Q: What surface of spastin does this nanobody cover?

Target, spastin: MGSMEAERVRVFHKQAFEYISIALRIDEDEKAGQKEQAVEWYKKGIEELEKGIAVIVTGQGEQCERARRLQAKMMTNLVMAKDRLQLLE

Starting nanobody: QVQLQESGGGLVQAGGSLRLSCAASGITLSSYDGAWYRQTPGKQRERIAIIYRSGRTRYVDSVKGRFTISRDDAKNTMYLQMNSLIPEDTAVYYCNLETVEDGDLSQFWGRGTQVTVSS

Computed backbone of the complex, before any changes:
Amino acid sequence: MGSMEAERVRVFHKQAFEYISIALRIDEDEKAGQKEQAVEWYKKGIEELEKGIAVIVTGQGEQCERARRLQAKMMTNLVMAKDRLQLLE
Amino acid sequence: QVQLQESGGGLVQAGGSLRLSCAASGITLSSYDGAWYRQTPGKQRERIAIIYRSGRTRYVDSVKGRFTISRDDAKNTMYLQMNSLIPEDTAVYYCNLETVEDGDLSQFWGRGTQVTVSS
């Protein structure tokens, strides 16, 4: 049970990072007309971060403790992603 | 050890200007996205300007046209030029550097500098 929740957190984190990495690359690009694409990728990444943060990880052991630490990192990433999204909108 | 040191804050009359500086040591500033945040008591910290590694900049609407973020790579220093200041700009201003590395966000924060705009 606890290891299933920990795995879910890891999957959401990985998916969120993939989306946010795409958004960051587009956001930094000088090419015109790509702002809306970055917005969409940030929104996708934010959704995955929120899903991962919402997982309830109550088990004991190293995997669960690592997952809870990862959730804390995801909260920091969420604030960053929302801050960048706000500058584009 | 990474350190960000803000300077240039203070008391200024409405309509005046200030230039904030953020000197970085222990890292190369141009390898990060740079930003200025501000915070008033009882409110959450707000990012008001960003300078991307590419040099491109973005601003929130409330400071567009009045504030300019910039950096000097040779001095490893980031700046915020603040013109046409109004009392609503009163806040503690923080510099921030951030990057994403190996799936993780890395951030560094300055300690903040007070800006007070009197009417």

A: A mostly helical face. With each chain numbered sequentially, without antibody numbering, spastin presents a nonpolar stretch (Phe17, Ile20, Leu24, Met80), an acidic run from Asp27 to Glu30, and a patch around Asp83, Arg84 and Leu87. The binder's CDR3 loop covers the nonpolar stretch, and CDR2 meets the acidic run. Nothing here is measured in a lab: the structures and the effect of each swap are computed.

Q: Would L105F, in CDR3, be predicted to tighten or loosen the grip on the target?

A: Tighten it. Leu105 rests against spastin's Thr76 and Met80. Phenylalanine keeps Met80, reaches Ile20, Asn77 and Arg84, and hydrogen-bonds to Asn77 through its backbone. The broad ring probably fills the space between helices more fully. This variant becomes the working design.

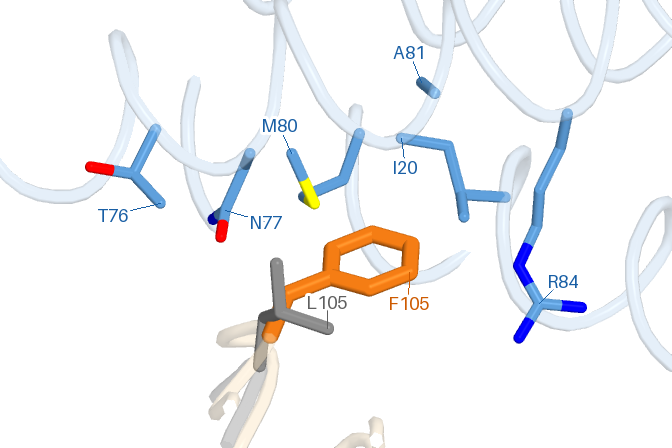
L105F near spastin's Ile20, Asn77, Met80 and Arg84, with the old side chain gray, the new one orange and target residues blue. Throughout, dashed lines are the polar contacts of just the one model drawn; the text follows the consensus of the predictions, so the two can differ.

Q: Is the binder expected to bind better with Y52F/S54E, both in CDR2?

A: No, far worse. Tyr52 hydrogen-bonds to spastin's Asp27 and lies against Asp27 and Glu28, while Ser54 only grazes Glu28. The variant has no reliable modelled pose. Removing the hydroxyl and adding a negative charge near acidic residues could each hurt, but their effects cannot be separated.

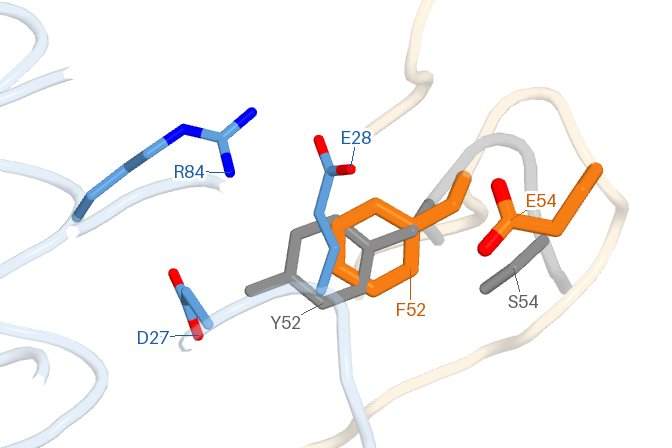
Y52F/S54E with spastin's Asp27, Glu28 and Arg84.

Q: Relative to the working design, is the CDR3 variant G103M a tighter or looser binder in the predictions?

A: Looser. Gly103's backbone bonds to spastin's Asn77. Methionine bonds through its backbone to His13 instead and touches His13, Lys14 and Phe17. However, the binder's Asp104 loses its bond to His13, and Phe105 leaves Arg84. The added side chain seems to unsettle its neighbors.

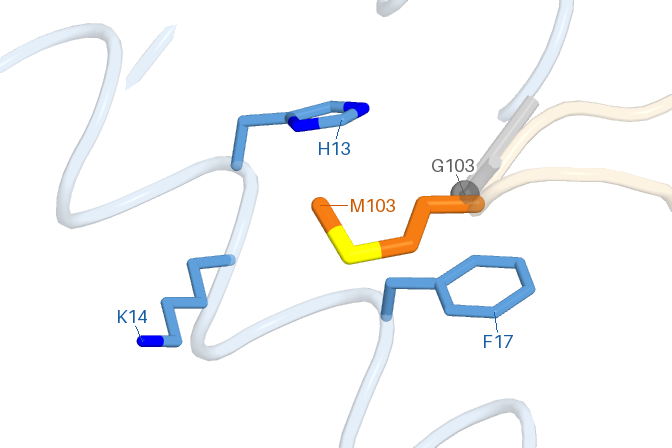
G103M with spastin's His13, Lys14 and Phe17.

Q: What should Y52L/F105L do to the predicted grip?

A: Loosen it greatly. Leucine cannot supply Tyr52's hydrogen bond to spastin's Asp27, and F105L restores the residue that fared less well earlier. With both rings gone, no dependable pose emerges, and each swap's share is unknown.

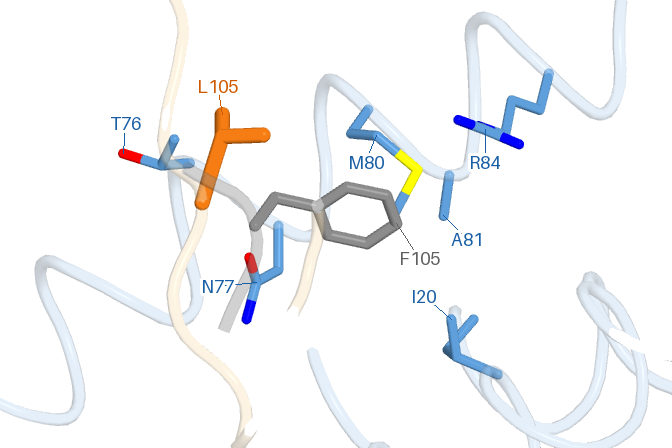
F105L with spastin's Ile20, Thr76, Asn77, Met80 and Arg84.

Q: Does D104E, in CDR3, improve predicted binding?

A: No, it is much worse. Asp104 hydrogen-bonds to spastin's His13 and Asn77 and leans on Lys73. Glutamate forms a salt bridge with Lys73 but gives up those bonds, and the binder's Gly103 switches from Asn77 to His13. The charge is unchanged, so the extra length probably spoils the loop's fit.

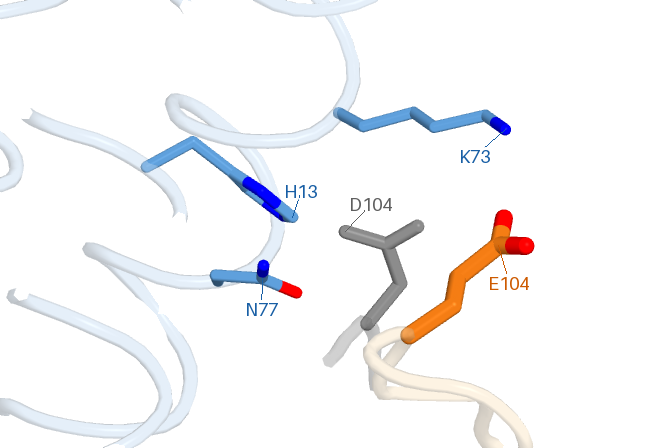
D104E with spastin's His13, Lys73 and Asn77.

Q: Is the R58Y/F105H variant modelled as tighter or looser than the working design?

A: Far looser. Arg58, in CDR2, forms a salt bridge with spastin's Asp27 and touches Glu30 and Leu88. Tyrosine removes that charge, while histidine puts a smaller, polar ring into Phe105's largely nonpolar site. The pose is too uncertain to tell which matters more.

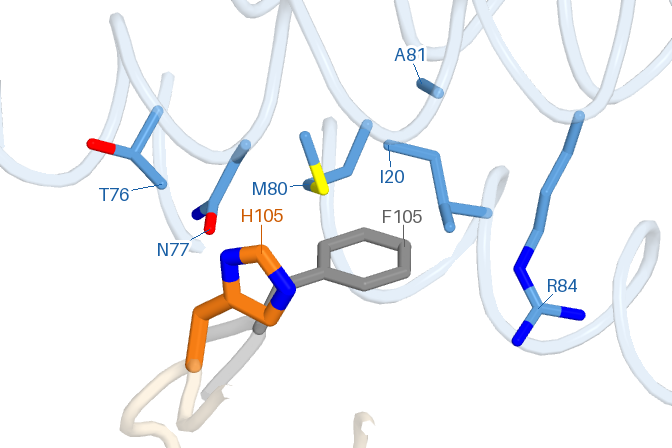
F105H, laid onto the earlier design's pose, with spastin's Ile20, Asn77, Met80 and Arg84.

Q: Would R56N/Q107N tighten or loosen the modelled grip?

A: Tighten it. Arg56, in CDR2, bonds to the backbone of spastin's Glu28 and Asp29 and lies along Glu28 to Glu30. Asparagine instead bonds to and rests on Glu30. In CDR3, position 107 touches spastin's Met80 both before and after. A short polar residue may suit the target's loop at Glu30, though neither swap can be credited alone. Both enter the working design.

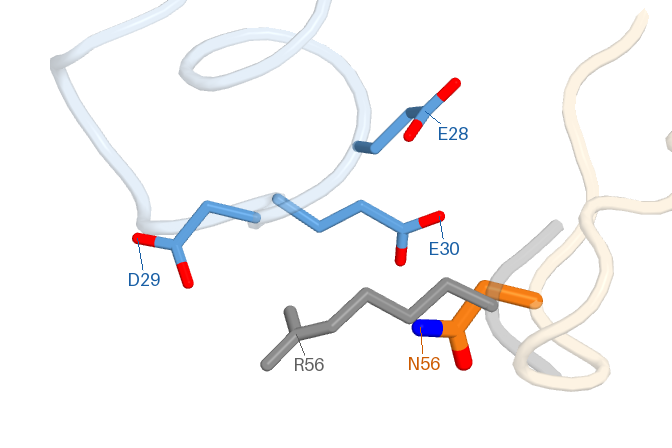
R56N with spastin's Glu28, Asp29 and Glu30.

Q: Is binding predicted to be better with Y52R?

A: No, far worse. Arginine looks like a natural partner for spastin's Asp27 and Glu28, yet replacing Tyr52 leaves no trustworthy pose. The site may need the flat ring and hydroxyl more than a complementary charge.

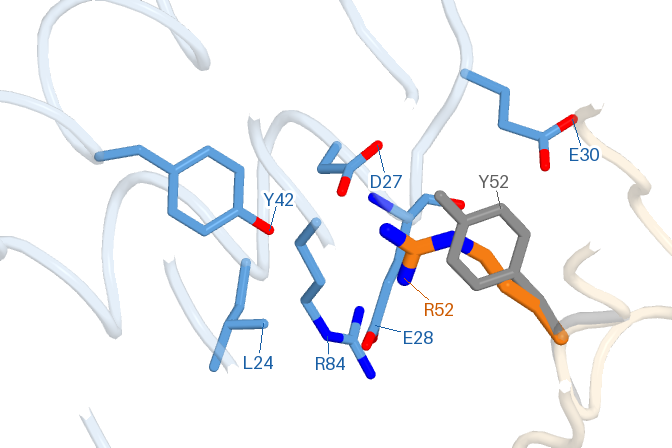
Y52R, laid onto the earlier design's pose, with spastin's Leu24, Asp27, Glu28 and Arg84.

Q: Against the working design, is the CDR3 variant V100F expected to be tighter or looser?

A: Much tighter. Val100 reaches only spastin's Leu24 in this design, whereas phenylalanine spreads across Phe17, Ile20 and Leu24. The binder's Asn56 also gains a bond to the Glu28 backbone, and Gly103 one to His13. The ring likely buries nonpolar surface that valine leaves exposed. Phe100 joins the working design.

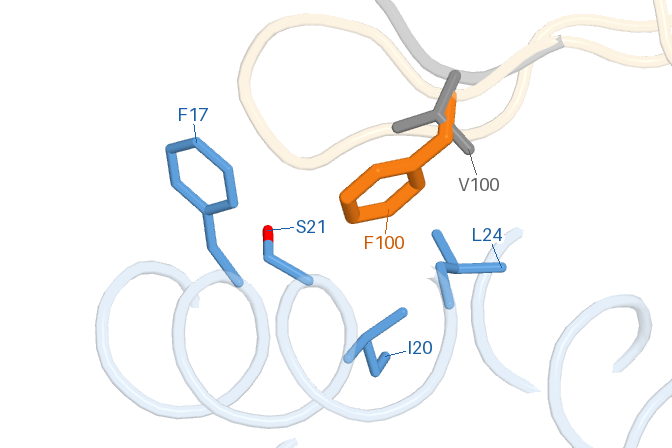
V100F with spastin's Phe17, Ile20, Ser21 and Leu24.

Q: How does F100I change the predicted grip?

A: It loosens it. Isoleucine keeps spastin's Phe17 and Leu24 but misses Ile20, and the binder's Phe105 loses touch with Leu24. A branched side chain, although nonpolar, apparently covers this patch less well than the ring.

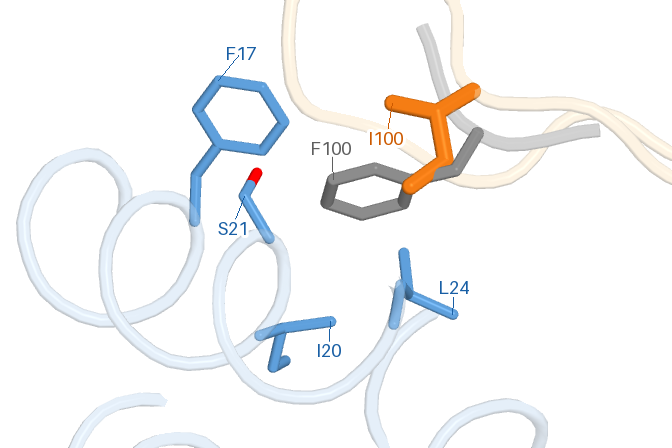
F100I with spastin's Phe17, Ile20, Ser21 and Leu24.

Q: Should the binder bind better with I50L/F105V?

A: No, far worse by prediction. In CDR2, Leu50 keeps isoleucine's contact with spastin's Leu87 and adds Arg84. Phe105 by now spans spastin's Ile20, Leu24, Asn77, Met80, Ala81 and Arg84, while valine reaches only Thr76, Asn77 and Met80. The binder's Tyr52 gains hydrogen bonds, but Asp104 loses its bond to His13. The underfilled site at 105 is a plausible cause, though I50L may contribute.

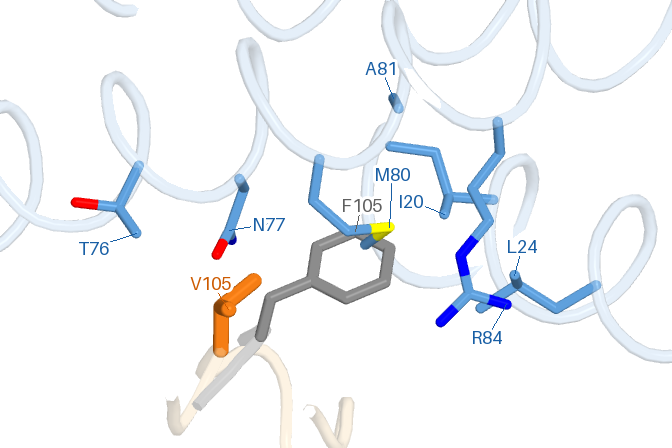
F105V with spastin's Ile20, Leu24, Asn77, Met80 and Arg84.

Q: With Phe100 now present, is a Y52R variant predicted to be tighter or looser?

A: Far looser again. This time there is a pose to read: arginine trades Tyr52's hydrogen bond for salt bridges with spastin's Asp27 and Glu28, but it also sits near the target's positive Arg84. That repulsion, along with the lost ring, may outweigh the new pairing.

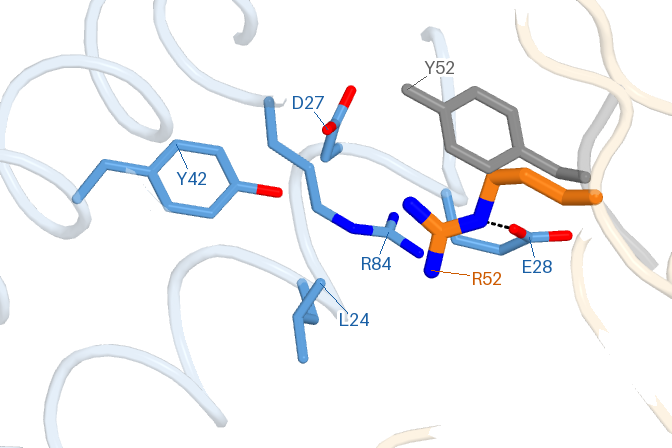
Y52R with spastin's Asp27, Glu28, Tyr42 and Arg84.

Q: Would Y52K/F105V be expected to tighten or loosen the grip?

A: Loosen it sharply. Lysine forms a salt bridge with spastin's Asp27 and bonds to its backbone, but lacks tyrosine's packing against Asp27 and Glu28. Val105 again retreats to Thr76, Asn77 and Met80, and the binder's Gly103 and Asp104 both let go of His13. Either swap could account for the drop.

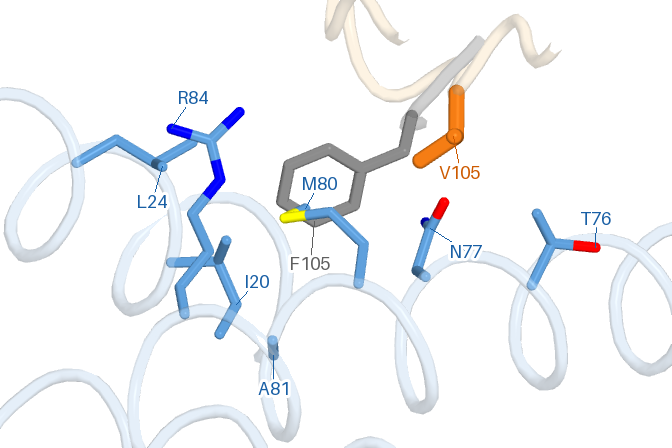
F105V with spastin's Ile20, Leu24, Thr76, Asn77 and Met80.

Q: Does F100M give better modelled binding?

A: No, much worse. Methionine touches spastin's Phe17, Ile20 and Leu24 just as phenylalanine does, although the binder's Gly103 loses its bond to Asn77. The contacts hardly explain so large a fall. A flexible chain may simply hold the loop less firmly than a rigid ring.

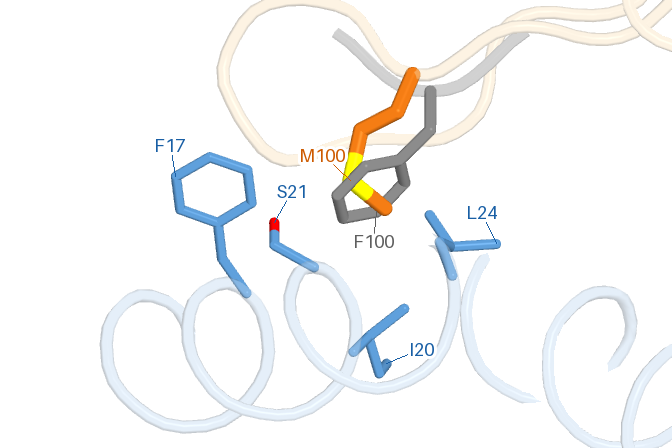
F100M with spastin's Phe17, Ile20, Ser21 and Leu24.

Q: Compared with the working design, does D33Y/F100N compute as tighter or looser?

A: Far looser. Asp33, in CDR1, sits near spastin's like-charged Glu28 but forms a salt bridge with Arg84, which tyrosine cannot do. Asparagine replaces Phe100's ring with a small polar group facing a greasy patch. No credible pose results, and both swaps are suspects.

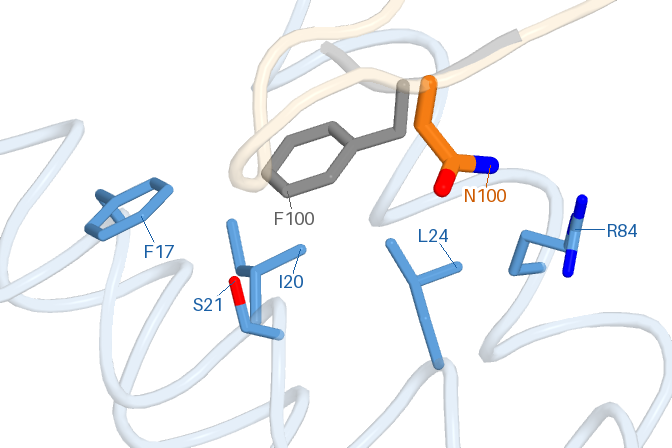
F100N with spastin's Phe17, Ile20, Leu24 and Arg84.

Q: Which way does N56R/F105L move the predicted grip?

A: It loosens it greatly. Both swaps restore starting residues. Arg56 touches spastin's Asp29 and Glu30 without asparagine's hydrogen bonds, and Leu105 falls back to Thr76 and Met80. The binder's Asp104 exchanges its bonds to His13 and Asn77 for a salt bridge with Lys73. As with D104E, that bridge looks like a poor trade, though the two swaps are not separated here.

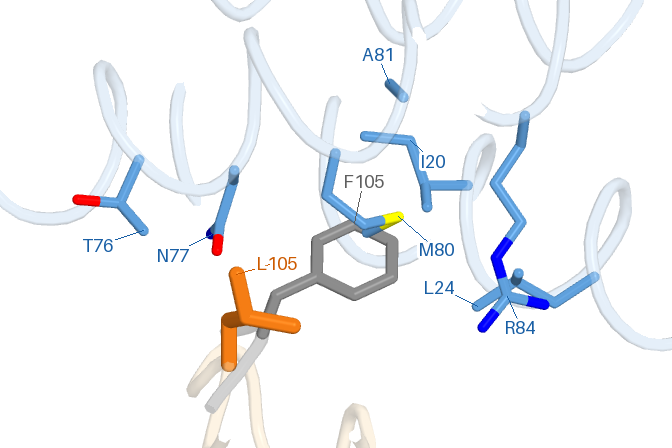
F105L with spastin's Ile20, Leu24, Thr76, Met80 and Arg84.

Q: Is the binder predicted to do better with F100R?

A: No, far worse. Arginine lies on spastin's Phe17, Ser21 and Leu24, misses Ile20, and brings its charge near the target's Arg25. The binder's Gly103 and Phe105 also lose their backbone hydrogen bonds. A positive residue seems ill suited to a nonpolar patch with a positive neighbor.

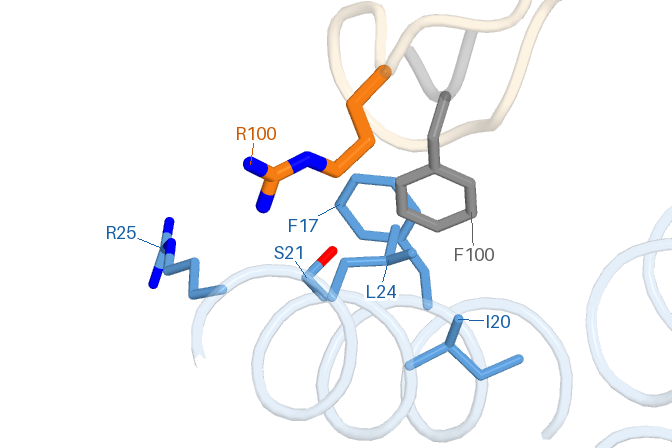
F100R with spastin's Phe17, Ile20, Ser21, Leu24 and Arg25.

Q: Is the CDR3 variant F100L/D102R expected to be tighter or looser than the working design?

A: Much looser. Like isoleucine, leucine keeps spastin's Phe17 and Leu24 but not Ile20. Asp102 only brushes the target's His13 and Phe17, and arginine only brushes His13. Poorer coverage at 100 fits the earlier variants, but the charge reversal may also matter.

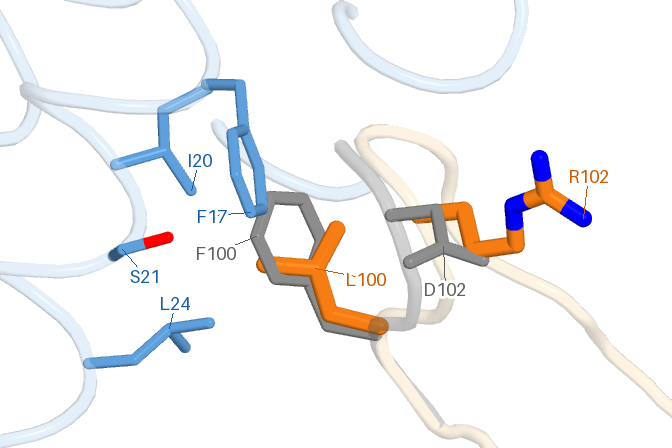
F100L/D102R with spastin's Phe17, Ile20, Ser21 and Leu24.

Q: Would Y59P/F100Y tighten or loosen the computed grip?

A: Loosen it. Tyr100 retains phenylalanine's contacts with spastin's Phe17, Ile20 and Leu24. In CDR2, Tyr59 skims the target's Leu87, while proline makes no lasting contact. Elsewhere, the binder's Arg47, Asn56 and Phe105 lose packing against Asp83, Glu30 and Arg84, respectively. Proline could distort the backbone, or the added hydroxyl could be unwelcome.

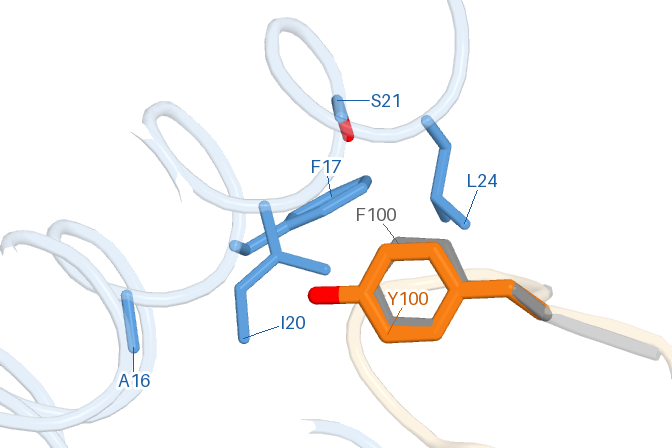
F100Y with spastin's Ala16, Phe17, Ile20, Ser21 and Leu24.

Q: Which design comes out best overall?

A: The one carrying R56N/V100F/L105F/Q107N. It has a confidently modelled interface and is predicted to bind far better than the starting nanobody.

Its sequence: QVQLQESGGGLVQAGGSLRLSCAASGITLSSYDGAWYRQTPGKQRERIAIIYRSGNTRYVDSVKGRFTISRDDAKNTMYLQMNSLIPEDTAVYYCNLETFEDGDFSNFWGRGTQVTVSS

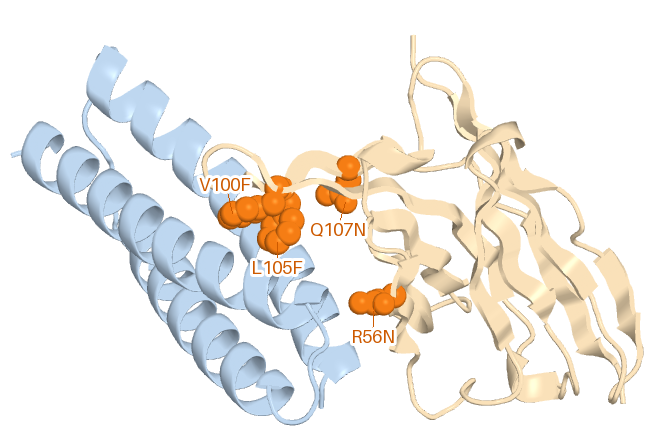
The whole final complex, with spastin pale blue, the binder pale orange and side chains that differ from the start as orange spheres.

Q: What does this target want from a binder?

A: The predictions favor phenylalanine at binder positions 100 and 105, the first covering spastin's Phe17, Ile20 and Leu24, the second settling among Ile20, Leu24, Met80 and Arg84. Between them, they favor a small Gly103 and a short acidic Asp104, bonding to the target's His13 and Asn77.

Along the acidic run, they favor Tyr52, with its ring and hydrogen bond to spastin's Asp27. Asn56 is favored only jointly with Asn107. The best design also keeps salt bridges from the binder's Arg53 to Glu28, Arg58 to Asp27, and Asp33 and Glu98 to Arg84, while its Tyr37, Arg47 and Ile50 cover spastin's Asp83 and Leu87. None of those supporting residues is varied alone.

The predictions argue against aliphatic or charged replacements for Phe100, a smaller residue at 105, bulk at 103, a longer acid at 104 and a positive charge at 52. On this surface, a new salt bridge appears not to repay the loss of a well-fitted ring or well-placed hydrogen bonds.